# Reading an Interface, One Mutation at a Time: Elongation Factor EFG Domain-Containing Protein

The target is elongation factor EFG domain-containing protein from an Actinomycetes bacterium.

Target sequence: MAFKIAASMAFKKGVADASPIILEPIMELEISVPEEYMGDIIGDINSKRGKIISISAEKNNQLIKASVPQSETFNYAVDLKSMTQGRGIFRQKFSHYDELPHNLAEIIIEERKKQQDAE

Starting binder: GDEEEDEDEELYAYYLVLRFKKSTISKKELEELKEYIKKKFPKAEVEIIEEDDDTFIIIPVSPDAIDKGYDILAYVLQYLQ

Computed backbone of the complex, before any changes:
Amino acid sequence: MAFKIAASMAFKKGVADASPIILEPIMELEISVPEEYMGDIIGDINSKRGKIISISAEKNNQLIKASVPQSETFNYAVDLKSMTQGRGIFRQKFSHYDELPHNLAEIIIEERKKQQDAE
Amino acid sequence: GDEEEDEDEELYAYYLVLRFKKSTISKKELEELKEYIKKKFPKAEVEIIEEDDDTFIIIPVSPDAIDKGYDILAYVLQYLQ
Repeated sequence: MAFKIAASMAFKKGVADASPIILEPIMELEISVPEEYMGDIIGDINSKRGKIISISAEKNNQLIKASVPQSETFNYAVDLKSMTQGRGIFRQKFSHYDELPHNLAEIIIEERKKQQDAE
Repeated sequence: GDEEEDEDEELYAYYLVLRFKKSTISKKELEELKEYIKKKFPKAEVEIIEEDDDTFIIIPVSPDAIDKGYDILAYVLQYLQ
């Protein structure tokens, strides 16, 4: 994995020396729910920093493919059952790495520097 | 046997990535930085990858402990000052 990350980063222009980034894993979710719950699922995915990839009909259910940061998926099985009265099922697989929002990383790093300087 | 892994999701690490131009840091300095990191964070898996004109330090971070990734980063930045 480290070599694939290094190769991907080497092709980007404009990266400054010692400019730190944190990569978070993004999961692809395949969610099957009755149509009546689809609005709830889409809203939940959006609240989790997710993106809808596609929606298709599958017999009596809707199949929703989405990408969601792994950090938002830890309780998803419970969340899905709660939203769908036990009728939703899902599977997930690793998709790719994305950068955490740069401004969030900078804010946290600056707070750590201030704490270390004060100590 | 047991089915403990059939429904479990793999936990994928975050990666802390530091990018240096090769002209700005020597291989010796990279190894010294690696040892500096491992002194305070002995469980850290510090990988040094050279690609094109860049050198990368890549450190996996526990998926449920991103704050430790920021701790490692602050410690590294203190060294680089």

The interfaces here are computer models, and every verdict on binding is a prediction scored from those models, not a measurement.

## E10I/L73F

Position 10 lies in the binder's N-terminal loop and position 73 in helix 2. Will E10I/L73F let the binder engage the target more strongly?

No, about as strongly, by prediction, so the starting design remains the current lead. I10 only grazes target Q70, as E10 did. F73 still rests against target P20 and I109, just like L73. One bulky nonpolar side chain probably stands in for another here.

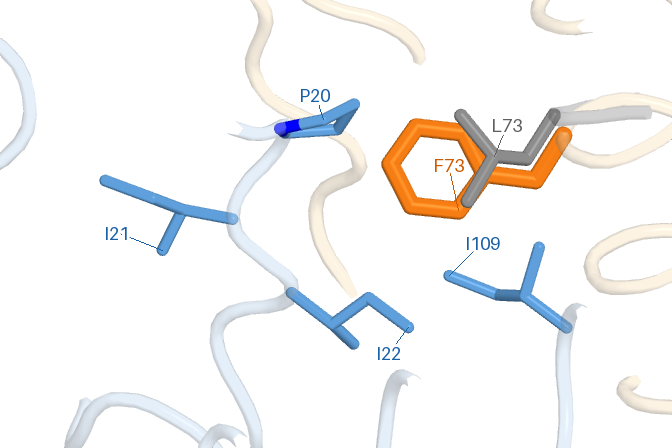
Close-up of L73F near target P20, I21, I22 and I109, with the old side chain in gray, the new one in orange and the target's residues in blue. Only one of the repeated predictions is pictured each time, with dashes for its possible hydrogen bonds; the text goes by what most predictions agree on, which may be fewer bonds.

## E9R/I58K

Position 9 is in the same loop, and position 58 is in strand 3. Is the effect of E9R/I58K on affinity positive, negative, or null?

Null, as modelled, and the lead stands. Neither E9 nor R9 holds a steady target contact. I58 sits against target A2, I5 and A6, and K58 loses all three. The binder settles into a shifted pose, where its I25, E29 and L33 meet target F11. Those new contacts may offset the loss.

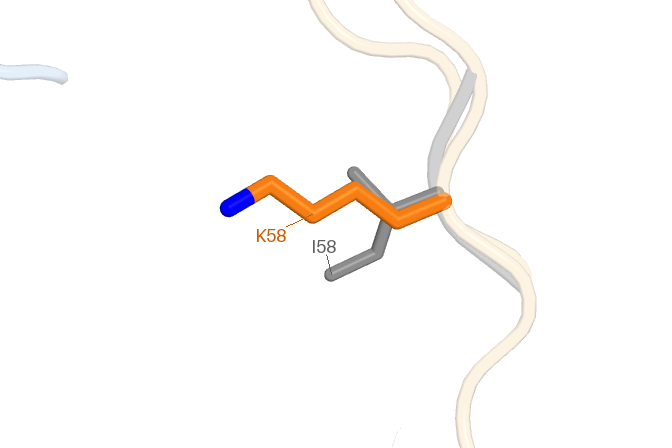
Close-up of I58K, with the old binder laid onto the new pose and no target residue close enough to be drawn.

## E9K/P63V

Position 9 returns, joined by position 63 in another loop. Is the E9K/P63V candidate likely to make the binder stickier toward the target?

No, likely far less sticky. The lead is unchanged. E9 has no steady partner and P63 only brushes target Q70 and F74, yet the model no longer places the candidate reliably on the target. Such slight contacts don't explain so large a predicted drop, and the pair leaves open which mutation is responsible.

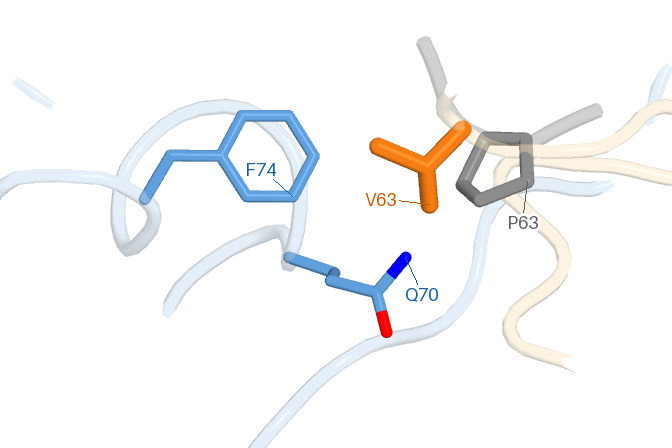
Close-up of P63V, laid onto the earlier design's pose, with target Q70 and F74.

## Y15F

Position 15 is in strand 1, and this mutation removes only a hydroxyl group. Will Y15F let the binder engage the target more strongly?

No, about as strongly, the model predicts, and Y15 stays in the lead. F15 keeps its packing against target I5 and Y97 and its backbone pairing with target L23, though it gives up M1. The aromatic ring probably matters more here than the hydroxyl.

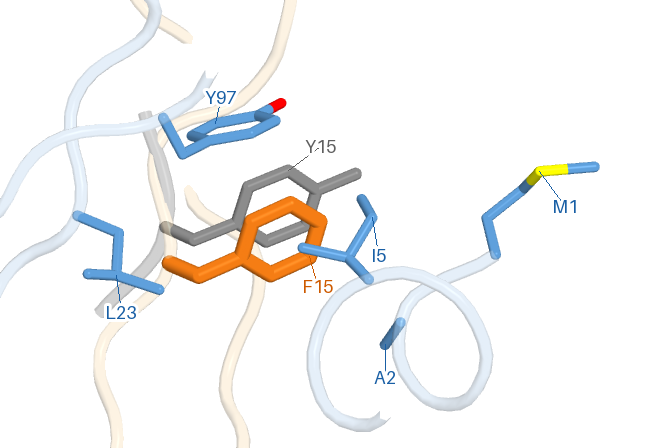
Close-up of Y15F with target M1, A2, I5, L23 and Y97.

## L80F

Position 80 is near the C-terminal end of helix 2. Is the effect of L80F on affinity positive, negative, or null?

Null, by prediction, so the lead keeps L80. That leucine has only a glancing contact with target A18, and F80 has no steady contact at all. The pose shifts, and R19 of the binder loses its backbone pairing with A18. A side chain with so little to hold probably has little to lose.

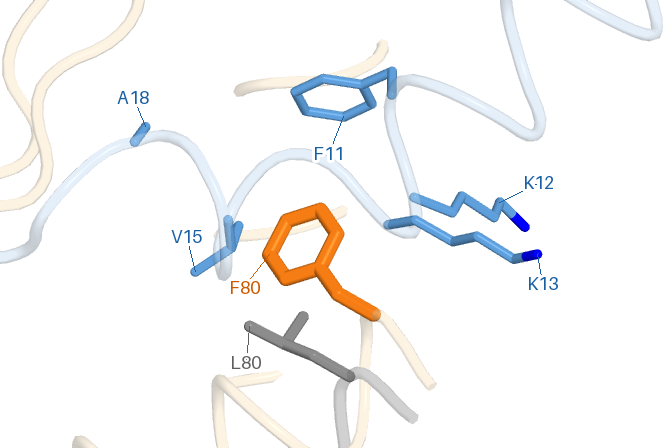
Close-up of L80F with target F11, K12, K13, V15 and A18.

## D52P/F56H

Position 52 is in a loop, and position 56 is in strand 3. Is D52P/F56H likely to make the binder stickier toward the target?

No, likely far less sticky, and the lead holds. F56 nestles against target A6, M9 and A10, whereas D52 has no steady contact. With both changed, no reliable interface is predicted. Histidine is more polar than phenylalanine, which may suit this nonpolar patch poorly, but P52 could equally be to blame.

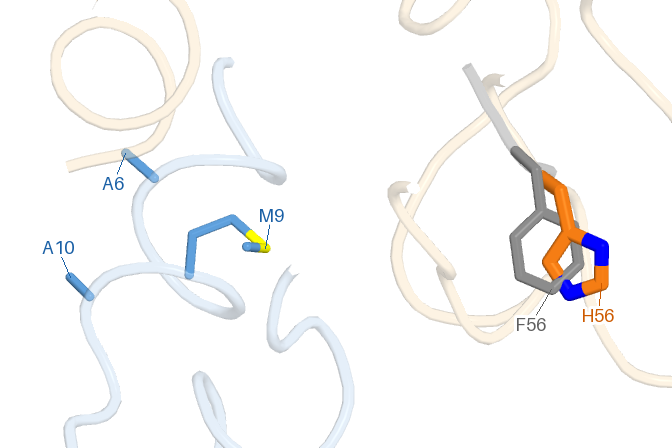
Close-up of F56H with target A6, M9 and A10.

## E51K/F56W

Position 56 comes up again, now with its strand 2 neighbor in sequence, position 51. Will E51K/F56W let the binder engage the target more strongly?

No, about as strongly, as computed, and neither mutation is kept. E51 packs against target F3 and F56 against A6, M9 and A10, but K51 and W56 have no steady contacts. The pose shifts, and R19 picks up target I21 while losing V15. The contacts don't show why the prediction holds level.

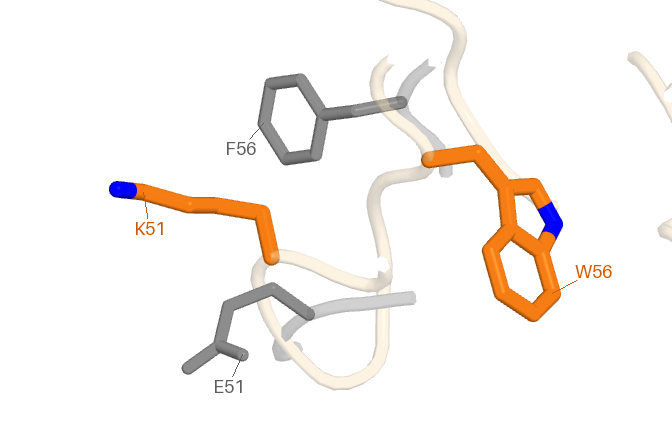
Close-up of F56W and E51K, with the old binder laid onto the new pose and no target residue close enough to be drawn.

## A13Y

Position 13 is in the loop just before strand 1. Is the effect of A13Y on affinity positive, negative, or null?

Null, by prediction, so A13 remains. The position's one listed contact is a hydrogen bond from its backbone to target Y97, and Y13 keeps it. The large new side chain adds no listed contact, which may be why it brings no gain.

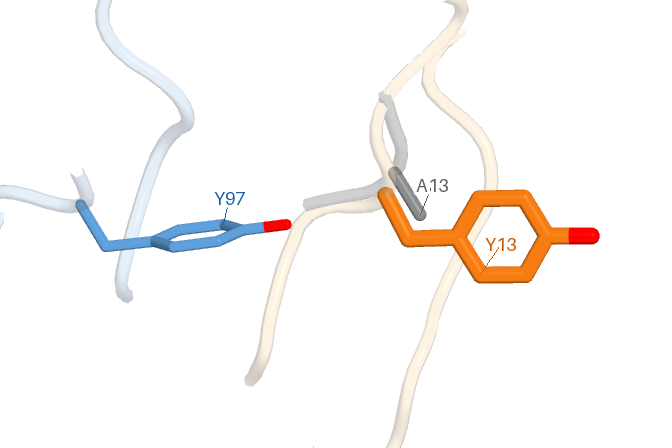
Close-up of A13Y with target Y97.

## A13P/A74I

Position 13 is changed again, this time with position 74 in helix 2. Is A13P/A74I likely to make the binder stickier toward the target?

Yes, likely far stickier. Both mutations carry forward into a new current lead. P13 keeps the backbone hydrogen bond to target Y97, and I74 still packs against target R112, as A74 did. Isoleucine offers a larger nonpolar surface than alanine, which may help. Still, the listed contacts barely change, and the pair doesn't show how the gain is shared.

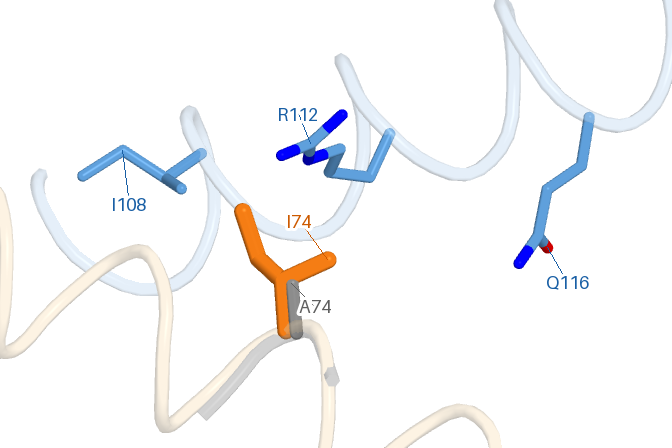
Close-up of A74I with target I108, R112 and Q116.

## L11E/D52V

Position 11 is in the loop before strand 1, and position 52 is in the loop after strand 2. Will L11E/D52V let the binder engage the target more strongly?

No, less strongly, by prediction, so the lead keeps L11 and D52. E11 still touches target F74, but it sets a charge against an aromatic ring where L11 is nonpolar, a likely poorer match. V52 loses a faint contact with target A10. The two effects can't be separated.

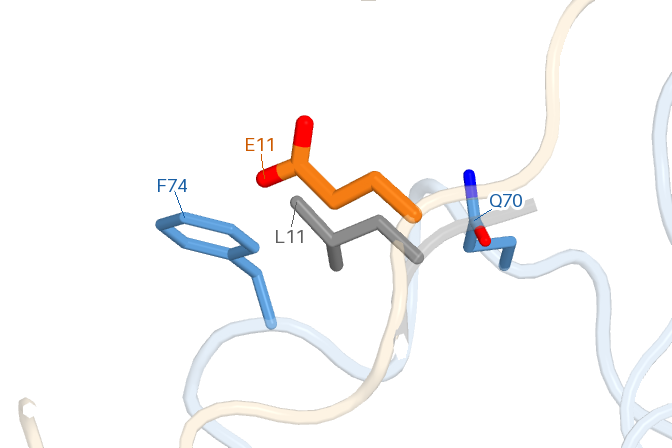
Close-up of L11E with target Q70 and F74.

## Y70I/I74D

Both positions are in helix 2, and one of them already differs from the starting design. Is the effect of Y70I/I74D on affinity positive, negative, or null?

Negative, as modelled, and the lead holds. Y70 packs against target I22 and I108, while I70 here only grazes I108. I74 leans on target R112, a contact D74 lacks. Aspartate swaps a nonpolar side chain for a charged one, which may hurt, but this candidate alone can't say which mutation costs more.

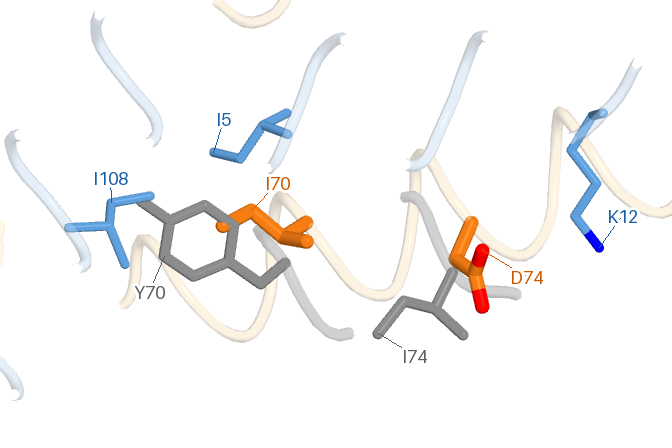
Close-up of Y70I and I74D, with the old binder laid onto the new pose, near target I5, K12 and I108.

## Y12P

Position 12 is in the loop leading into strand 1. Is Y12P likely to make the binder stickier toward the target?

No, likely far less sticky, so Y12 stays. The tyrosine packs against target P25, M27 and F94, and its backbone hydrogen-bonds to target Q70. P12 keeps that hydrogen bond and touches P25, Q70 and F94, but loses M27. Losing the large aromatic ring probably matters, though the contacts alone don't account for so steep a fall.

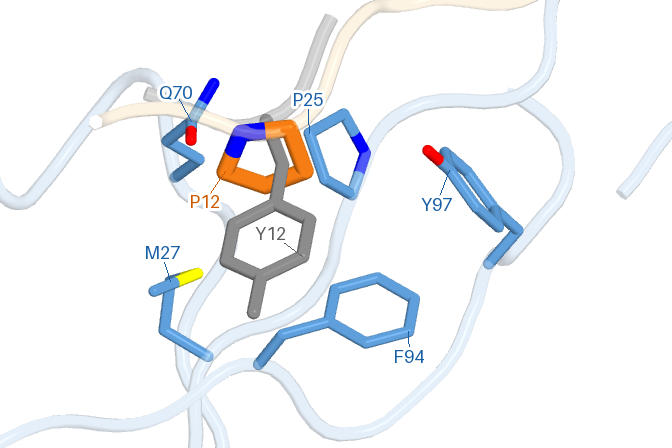
Close-up of Y12P with target P25, M27, Q70, F94 and Y97.

## Y70I

Here the helix 2 mutation at position 70 is made alone, with I74 kept. Will Y70I let the binder engage the target more strongly?

Yes, more strongly, by prediction, and I70 joins P13 and I74 in the new current lead. Y70 packs against target I22 and I108, whereas I70 packs against I108, I109 and R112. A nonpolar side chain probably suits this isoleucine-rich spot. Since Y70I helps alone, I74D is the likely cost in the earlier pair.

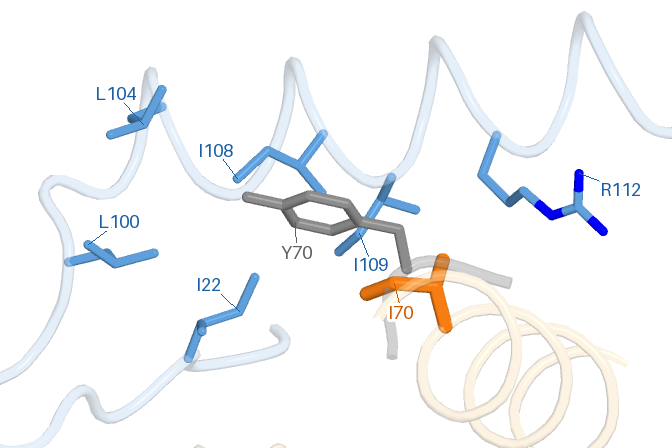
Close-up of Y70I with target I22, L100, L104, I108, I109 and R112.

## R19F/L77F

Position 19 is in strand 1 and position 77 in helix 2. Is the effect of R19F/L77F on affinity positive, negative, or null?

Negative, the model predicts, and the lead is unchanged. The R19 side chain hydrogen-bonds to the backbone of target M9 and K12 and packs against V15. F19 has only A16. F77 gains firmer packing on target P20. Phenylalanine can't replace arginine's hydrogen bonds, a plausible reason for the drop, though L77F may contribute.

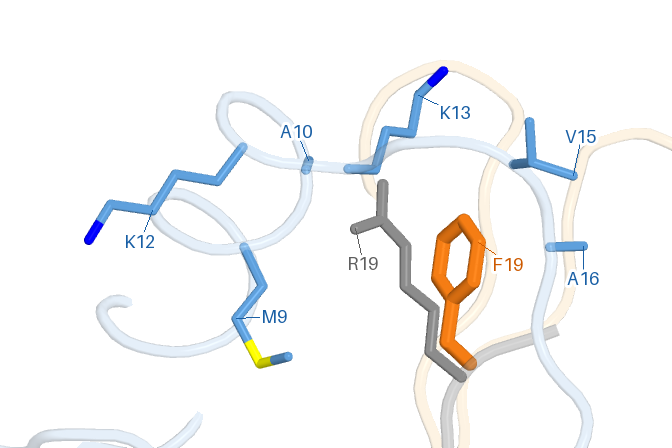
Close-up of R19F with target M9, A10, K12, K13, V15 and A16.

## D8H/L73Y

Position 8 is in the N-terminal loop, and position 73 in helix 2 is revisited. Is D8H/L73Y likely to make the binder stickier toward the target?

No, likely less sticky, so D8 and L73 remain. D8 packs against target K93, and its side chain hydrogen-bonds to the backbone of F94. H8 has no steady contact. Y73 still packs on target P20 and I109. Losing an acidic partner for K93 may explain the result, but the more polar Y73 isn't ruled out.

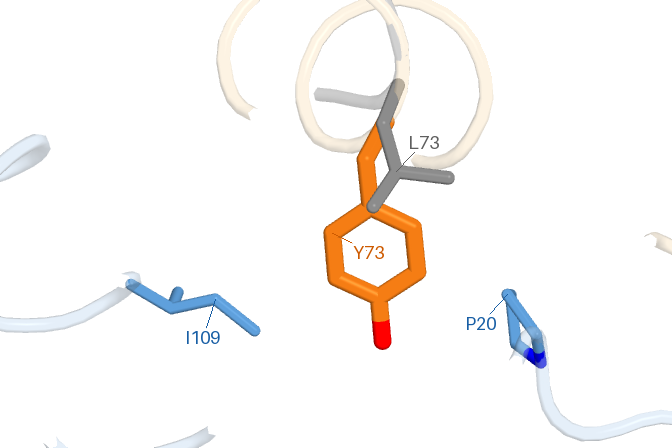
Close-up of L73Y with target P20 and I109.

## E47D/D71E

Position 47 is in strand 2 and position 71 in helix 2. Both mutations swap one acid for the other. Will E47D/D71E let the binder engage the target more strongly?

No, less strongly, as computed, and the lead stands. E47 loses its contact with target A2 on becoming D47. D71 forms a salt bridge with target R112 and a hydrogen bond to Q116, while E71 barely reaches R112. Charge alone is apparently not enough, and side-chain length may matter too. The pair can't settle the shares.

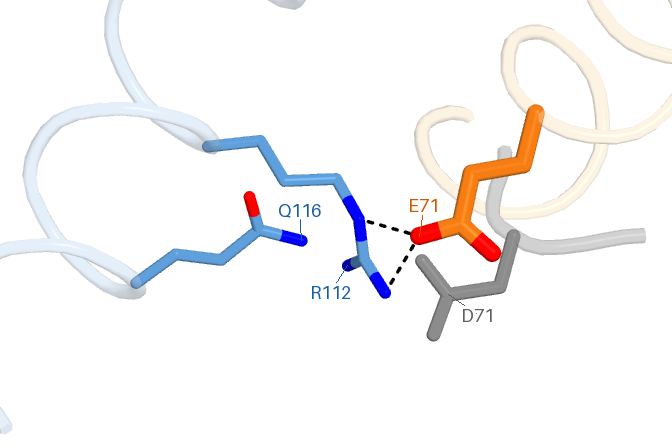
Close-up of D71E with target R112 and Q116.

## D6W/R19Q

Position 6 is near the binder's N-terminus, and strand 1 position 19 is tested again. Is the effect of D6W/R19Q on affinity positive, negative, or null?

Null, by prediction, so neither mutation is adopted. D6 hardly meets target Q92 and K93, while W6 packs against E28, E30, R91, Q92 and K93. Q19 loses R19's hydrogen bonds to the backbone of target M9 and K12. The broad new contacts of W6 may offset that loss.

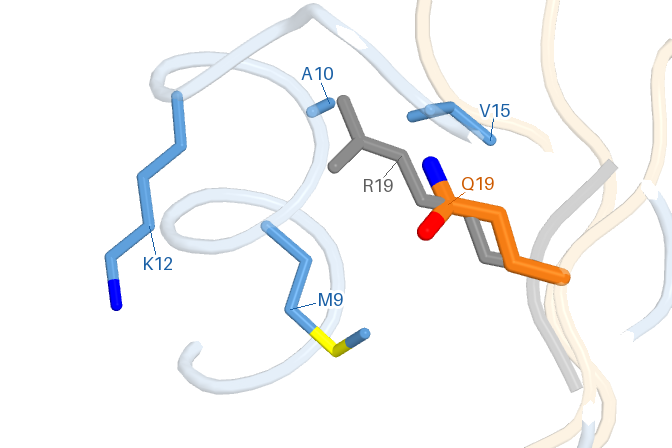
Close-up of R19Q with target M9, A10, K12 and V15.

## D71Q

Position 71 in helix 2 now changes by itself, from an acid to a neutral side chain. Is D71Q likely to make the binder stickier toward the target?

No, likely less sticky, and the lead keeps D71. Q71 loses both the salt bridge with target R112 and the hydrogen bond to Q116. Binder D67 forms a salt bridge with R112 instead, but that apparently doesn't make up the difference. The missing negative charge is the likely reason.

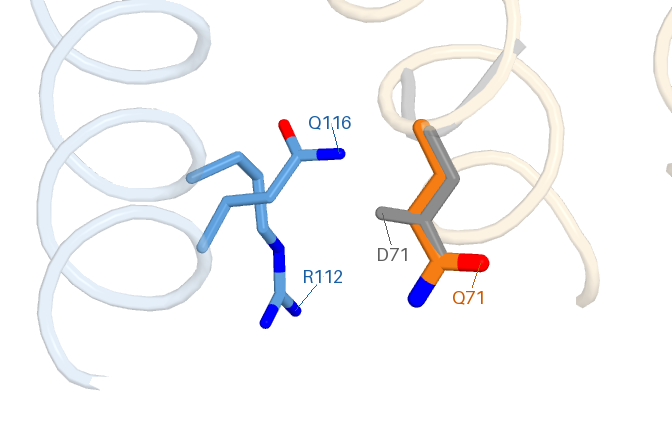
Close-up of D71Q with target R112 and Q116.

## The best design

The overall best is the starting design with A13P/Y70I/A74I, predicted to bind far better than the start.

Final binder: GDEEEDEDEELYPYYLVLRFKKSTISKKELEELKEYIKKKFPKAEVEIIEEDDDTFIIIPVSPDAIDKGIDILIYVLQYLQ

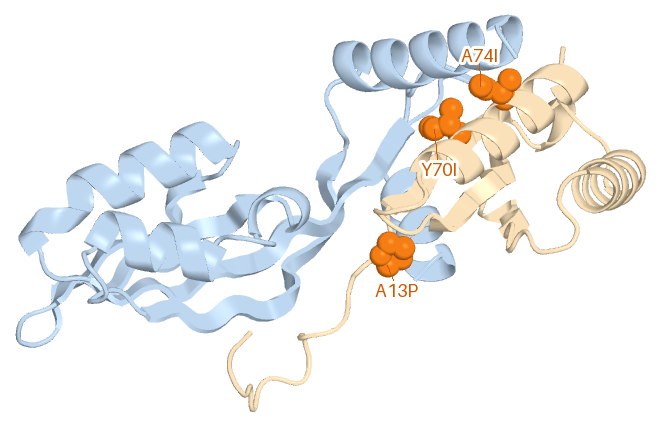
The whole final complex, with the target in pale blue, the binder in pale orange and the side chains that differ from the start as orange spheres.

## What this target wants from a binder

On helix 2, the predictions favor nonpolar side chains beside an acid. I70 suits target I108 and I109, and I74 packs by R112 and K113, though its gain arrived together with A13P. D71 is the clearest polar need: glutamine alone weakens predicted binding, and glutamate did no better in a pair. Position 73 tolerates leucine or phenylalanine, while tyrosine remains in doubt.

In the loop before strand 1, Y12 should stay aromatic rather than become proline. Position 13 works through its backbone, so proline and tyrosine both keep its contact. L11 is best left nonpolar against target F74, and D8 acidic near K93, though both lessons come from paired mutations.

In strand 1, an aromatic ring at position 15 is enough. R19 makes useful-looking hydrogen bonds, but its importance is unsettled, because glutamine passed alongside D6W.

Around target A2, I5, A6, M9 and A10, the final model places I49, F56 and I58. Nonpolar side chains fit that patch, yet I58K and F56W each held level in pairs as the pose shifted, so the need is less certain. What the predictions most clearly advise against is losing the ring at 12 or the acid at 71.